Side-chain preferences of a minibinder against ribose-5-phosphate isomerase A

The binder covers a largely acidic surface of ribose-5-phosphate isomerase A from Archaeoglobales, formed mostly by loops, with a few hydrophobic side chains among the charges. The structures and binding outcomes are computational estimates, and none has been measured.

Target sequence: MDSSGKYNAAKLALELVKDGMVLGIGSGSTVEVFLNLLGDKIREEGLEIYGIPSSYQSYFAAIRNGVEIVDLVEFEPDLCIDGADQVDAKLNCIKGGGGAMTREKIVAKASRKVVIIVDESKLVEKLSMPVPVEVLPFAYGWVLREIEKMGCKARLREGKGKIGPVITDNGNFVVDCDFGVIEEDRVEGLEGEIKLISGVVENGIFSKELIDAVIAGSSRSARFL

Starting binder, 63 residues: MIDEKKRRLDAGEPYRDLNREFREAAFEEAAEVEDKEERKRLKAEFQAGFNELRADFRRQLAQ

This is the structural model for those sequences.
Amino acid sequence: MDSSGKYNAAKLALELVKDGMVLGIGSGSTVEVFLNLLGDKIREEGLEIYGIPSSYQSYFAAIRNGVEIVDLVEFEPDLCIDGADQVDAKLNCIKGGGGAMTREKIVAKASRKVVIIVDESKLVEKLSMPVPVEVLPFAYGWVLREIEKMGCKARLREGKGKIGPVITDNGNFVVDCDFGVIEEDRVEGLEGEIKLISGVVENGIFSKELIDAVIAGSSRSARFL
Amino acid sequence: MIDEKKRRLDAGEPYRDLNREFREAAFEEAAEVEDKEERKRLKAEFQAGFNELRADFRRQLAQ
Repeated sequence: MDSSGKYNAAKLALELVKDGMVLGIGSGSTVEVFLNLLGDKIREEGLEIYGIPSSYQSYFAAIRNGVEIVDLVEFEPDLCIDGADQVDAKLNCIKGGGGAMTREKIVAKASRKVVIIVDESKLVEKLSMPVPVEVLPFAYGWVLREIEKMGCKARLREGKGKIGPVITDNGNFVVDCDFGVIEEDRVEGLEGEIKLISGVVENGIFSKELIDAVIAGSSRSARFL
Repeated sequence: MIDEKKRRLDAGEPYRDLNREFREAAFEEAAEVEDKEERKRLKAEFQAGFNELRADFRRQLAQ
């Protein structure tokens, strides 16, 4: 559940790509599967695809697969392809398990269309995982106290392979904020309330208004939700 | 096609919109060409036009 679901979702998303497109490129393993399939298509058909990555991981994956890296100064993405950690029944998402949510949200907002690709294991009734929040290091203690007043337990995300907390591609900390189950009518409001705390750069709530479609892949096929 | 976009850029239209319009029209035209080598050559010509518009935009930024 799995690698075939990711493959099938990515394969259906690839049908949306046209020669000459500027892609907003998400992060994570499903996007990497998508880029590998795109790379094969680029080589086979001689496509010219431009991309704006959302992390160093997606930057290197894009280059490896023949996508020309461009920037938001000169280009507007036609189509953003990204994954999610959870997708609820109303198509709100939690993202940021990989700590890339800030650039992921910027790229998504800059894109003309946003399509989320997931395997079916990411589909939930209601959002429930901790919300990743990117925080300026200067402000992390203040943000922890303020966000806990909102009714969560907050934890500074620890790094792996390097001593100290996670450092994002933007040079910031990540605080994982466990609000428990988030009711569908609270998702957009919570996203905004977190964003307003001084010292918060961004958070992992991607409300349904930002998303044009979700493709969910199973072991047998994929479908638009 | 490129000269019209350059005039619109000088008149203050956003570069990103002009780049997209030029790119969409160019790749639509290239898609109609069946011969693979001719299509490749045509795309190279369009890339030169992209570079001209981009250079004009970058000169405006420097001012």

The binder presents its second and third helices to a site that includes the target loops around Asp19, Glu48 and Glu74 and the strand residues Val22 and Tyr50. Each variant adds one mutation to the incumbent, the best design so far, and is compared with it.

The Asp10Ala variant's predicted affinity for the target is about the same as that of the starting design. Position 10 lies in the binder's first helix, where neither aspartate nor alanine keeps a steady contact with the target. The starting design remains the incumbent.

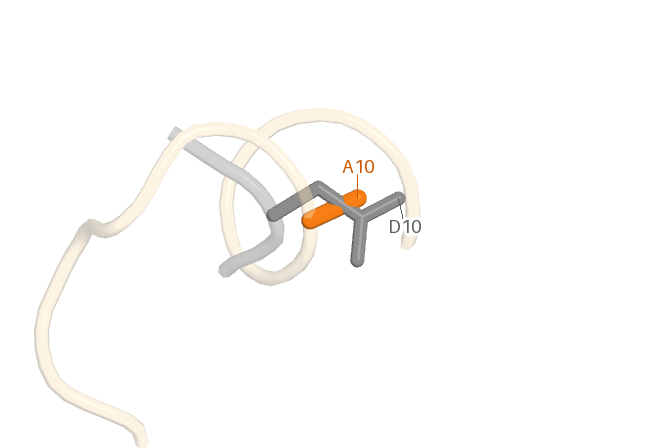
Asp10Ala, with the old side chain in gray and the new in orange; target residues, blue in the close-ups, are too distant to appear here. In every panel, a dashed line is a polar contact in that particular model; the text goes by what most predictions agree on, which may be fewer bonds.

The Arg58Tyr variant is modelled to bind less tightly than the incumbent. Arg58, in the third helix, forms a salt bridge with target Glu74, which a neutral tyrosine cannot reproduce. That loss is a plausible cause, but the variant has no reliable pose from which to read new contacts.

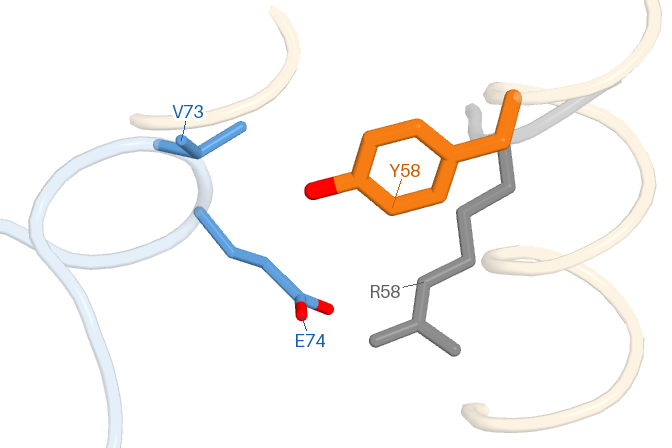
Arg58Tyr, shown with target Val73 and Glu74.

If Gln47Lys is introduced, binding is expected to improve. The glutamine, in the third helix, hydrogen-bonds to target Tyr50. Lysine instead lies against target Glu48 and forms salt bridges with both Glu48 and Glu68, while binder Arg54 gains contact with target Phe75. A positive charge between these carboxylates apparently outweighs the lost hydrogen bond, and Lys47 is carried forward.

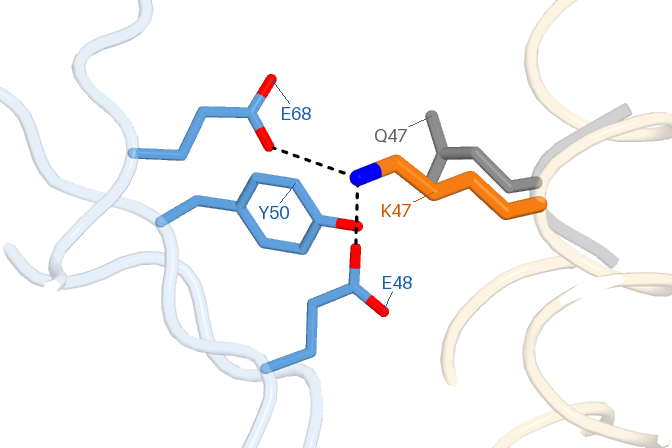
Gln47Lys, shown with target Glu48, Tyr50 and Glu68.

Carrying Arg20Asp, the modelled complex appears less stable than the incumbent. Arg20, in the second helix, pairs with target Glu76 while resting against the like-charged target Arg112. Aspartate reverses this arrangement, bridging to Arg112 but placing a negative charge near Glu76. Binder Asn19 and Phe50 also lose their packing against target Phe75, so the cost may extend beyond the exchanged charges.

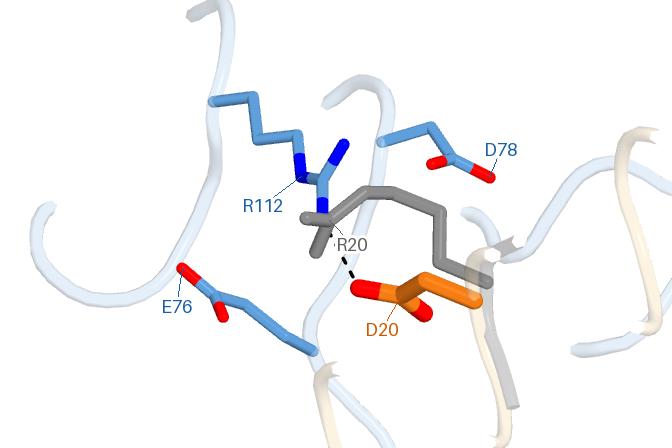
Arg20Asp, shown with target Glu76, Asp78 and Arg112.

Against the incumbent, Arg20Met is predicted to lose on binding. Methionine keeps the contact with target Arg112 and removes the charge repulsion there, but gives up the salt bridge to target Glu76. Both replacements thus suggest that pairing with Glu76 is worth the proximity of another arginine, and Arg20 stays.

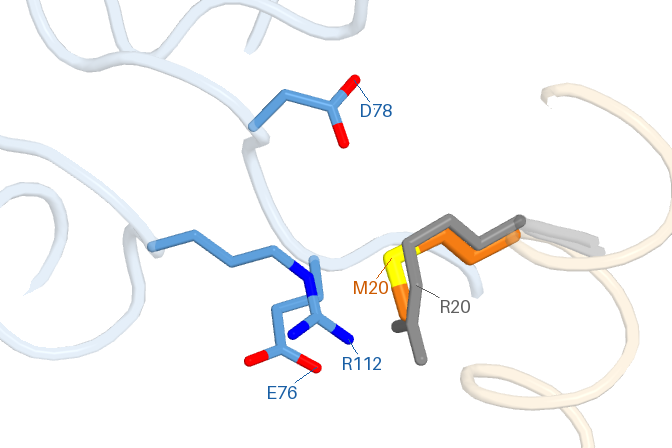
Arg20Met, shown with target Glu76, Asp78 and Arg112.

The computed effect of Arg16Leu is much stronger binding. At this second-helix position, both side chains lie against target Glu74 and Phe75. With leucine, binder Arg54 gains a salt bridge to target Glu68, binder Arg58 adds packing against Glu74, and binder Asp17 is no longer close to the like-charged target Glu76. A compact nonpolar side chain may suit the Phe75 ring and let both helices settle more favorably. This variant becomes the incumbent.

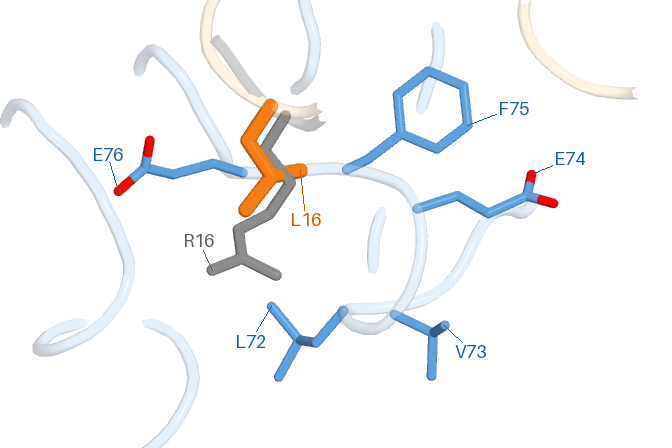
Arg16Leu, shown with target residues Leu72 through Glu76.

For the Asn19Met variant, predicted affinity is lower than the incumbent's. Asn19, in the second helix, touches target Phe75 and hydrogen-bonds to the backbone of target Glu74. Methionine preserves only the packing. Binder Tyr15 and Arg20 gain hydrogen bonds to the target backbone, but other binder residues lose packing against target Tyr50, Glu74 and Phe75. The small amide probably helps position the helix on this loop, and it is retained.

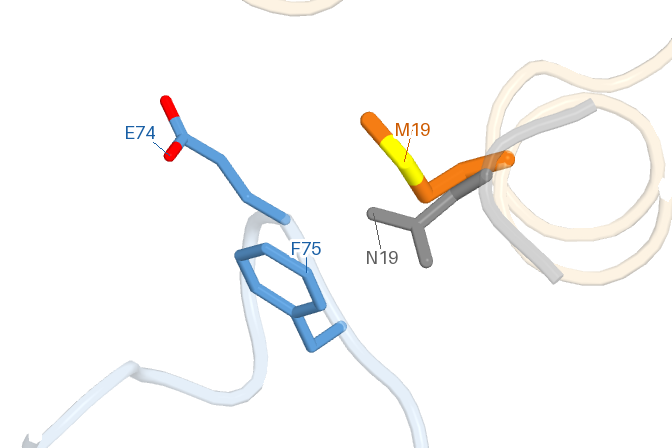
Asn19Met, shown with target Glu74 and Phe75.

The Arg58Pro variant is modelled to bind far less tightly than the incumbent. Arginine's packing and salt bridge with target Glu74 disappear, and proline makes no lasting contact in their place. Binder Arg54 also loses its contacts with target Glu68 and Phe75. Proline lacks the backbone hydrogen-bond donor that a helix uses, so distortion of the third helix may compound the loss of charge.

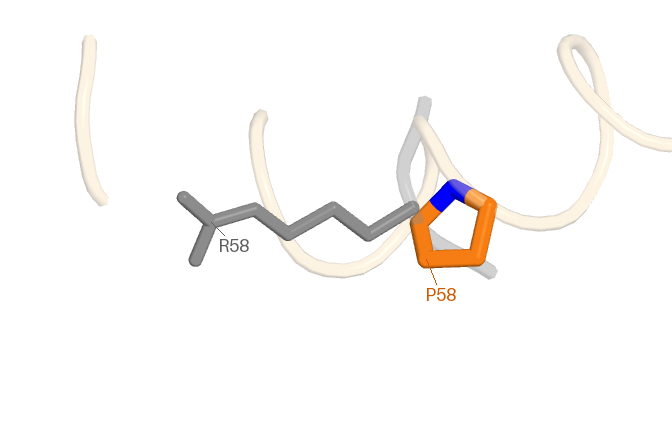
Arg58Pro, with the old binder superimposed on the new pose and no target residue near enough to draw.

If Phe50Glu is introduced, binding is expected to weaken. Binder Phe50, in the third helix, sits against the rings of target Tyr50 and Phe75. Glutamate hydrogen-bonds to Tyr50 and still touches Phe75, but the links from binder Asn19 to the target Glu74 backbone and from binder Arg54 to target Glu68 are lost. A carboxylate is probably costly to shield from water on an already acidic surface.

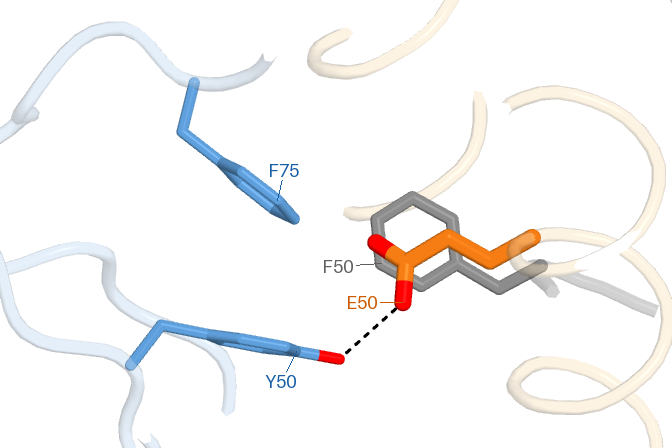
Phe50Glu, shown with target Tyr50 and Phe75.

With Phe50Leu, the modelled complex appears more stable than the incumbent. Leucine keeps the contact with target Phe75 and gives up that with target Tyr50. Binder Tyr15 gains a hydrogen bond to the target Glu74 backbone, but it also does so with glutamate at position 50, so the contacts alone do not explain the gain. A smaller side chain that remains nonpolar may simply fit better. Leu50 is carried forward.

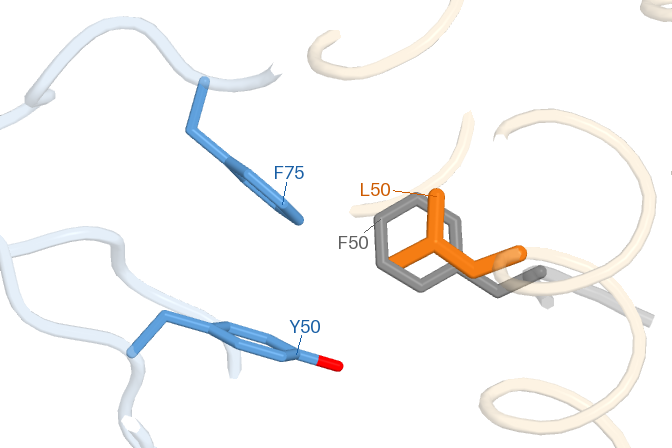
Phe50Leu, shown with target Tyr50 and Phe75.

Against this incumbent, Lys43Tyr is predicted to lose heavily on binding. Lys43, in the third helix, forms a salt bridge with target Asp19 and a hydrogen bond to the backbone of target Gly46. Tyrosine hydrogen-bonds to Asp19 and lies against it and target Glu48, but these neutral contacts seem a poor substitute for a charged group that engages both loops.

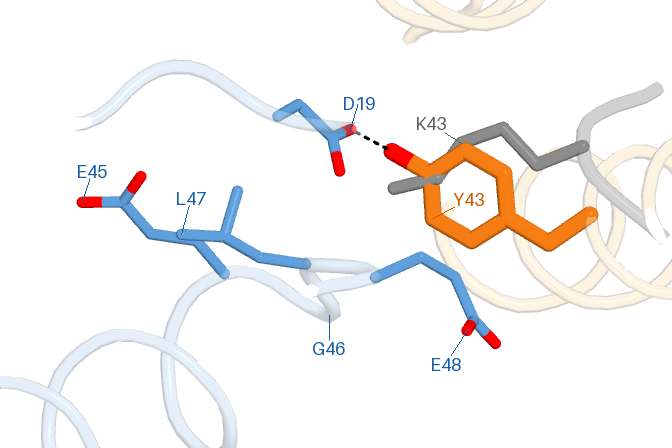
Lys43Tyr, shown with target Asp19 and Glu45 through Glu48.

The computed effect of Lys43Met is much weaker binding. Methionine resembles lysine in shape and still touches target Asp19, but makes neither polar interaction. Among other shifts, binder Arg23 loses its hydrogen bond to target Gly20, and binder Phe27 leaves target Glu48. The result points to lysine's charged tip as the important feature.

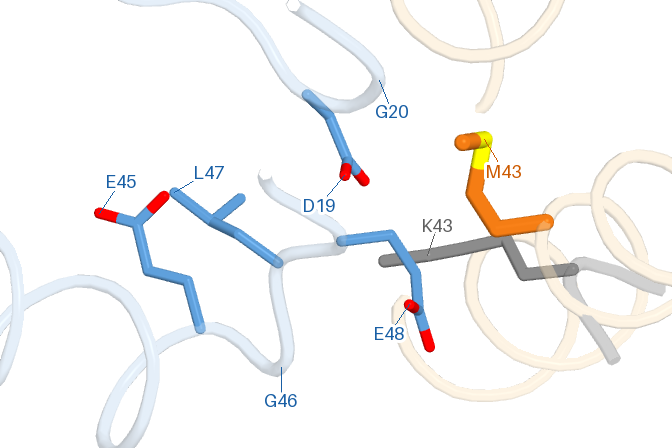
Lys43Met, shown with target Asp19, Gly20 and Glu45 through Glu48.

The Phe57Lys variant has lower predicted affinity than the incumbent. Phe57, late in the third helix, covers target Val73 and Glu74, whereas lysine finds no stable partner despite the nearby acid. New polar contacts from binder Arg20 to target Glu76 and Asp78 apparently do not make up for the lost packing, and Phe57 stays.

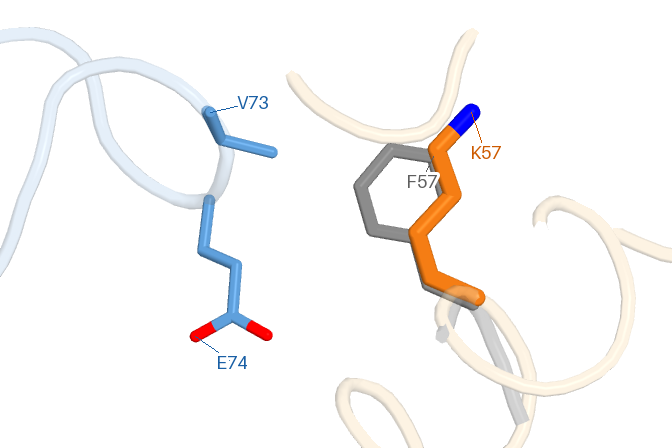
Phe57Lys, shown with target Val73 and Glu74.

The Lys43Leu variant is modelled to bind far less tightly than the incumbent. The shorter, branched leucine only grazes target Asp19 and Gly46, where lysine makes its salt bridge and backbone hydrogen bond. Together with tyrosine and methionine, it suggests that this position needs both reach and positive charge.

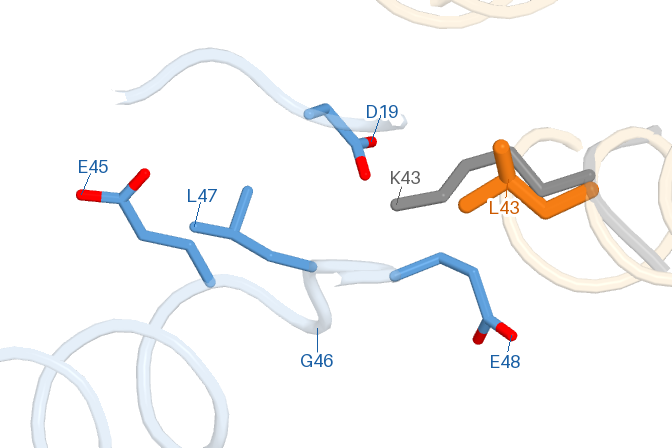
Lys43Leu, shown with target Asp19 and Glu45 through Glu48.

If Arg23Leu is introduced, binding is expected to weaken sharply. From the second helix, Arg23 hydrogen-bonds to the target Gly20 backbone, lies across target Val22 and Tyr50, and pairs with target Asp78. Leucine offers only nonpolar contact with target Tyr50 and Phe75. Binder Arg20 picks up a salt bridge to Asp78, but this seemingly cannot replace Arg23's combination of packing and polar bonds.

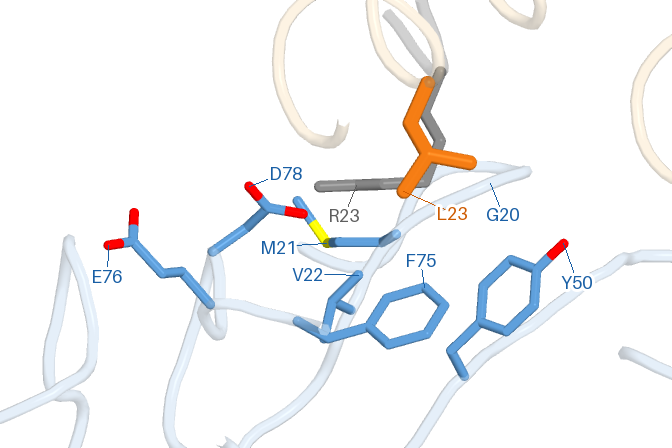
Arg23Leu, shown with target residues including Gly20, Val22, Tyr50, Phe75 and Asp78.

The best design overall carries Gln47Lys, Arg16Leu and Phe50Leu. It is predicted to bind far better than the starting design, and its interface is modelled with confidence.

Final binder: MIDEKKRRLDAGEPYLDLNREFREAAFEEAAEVEDKEERKRLKAEFKAGLNELRADFRRQLAQ

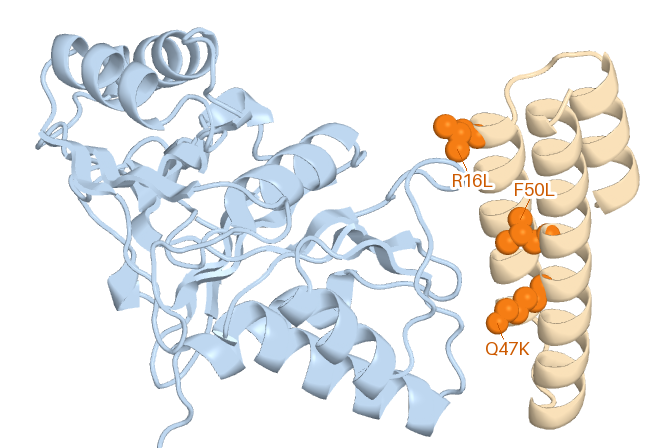
The final complex, with the target in pale blue, the binder in pale orange and the side chains that differ from the start as orange spheres.

The predictions favor a binder that places long, positive side chains against specific target carboxylates: Lys43 at Asp19, Arg23 at Asp78, Lys47 at Glu48 and Glu68, Arg20 at Glu76, and Arg58 at Glu74. Lys43 and Arg23, which also bond to the target backbone, appear especially hard to replace. Around target Val73 to Phe75, the preference is for nonpolar packing from binder Leu16, Leu50 and Phe57, with binder Asn19 supplying a hydrogen bond to the loop backbone. Binder Tyr15, Glu24, Phe27 and Arg54 also line the interface, although no variant tests them.

The predictions disfavor neutral replacements for the tested salt-bridging residues, acids at binder positions 20 and 50, and proline at helical position 58. Nor do they reward positive charge everywhere on this acidic surface: at binder positions 16 and 57, where it finds no salt-bridge partner, a hydrophobic side chain is favored.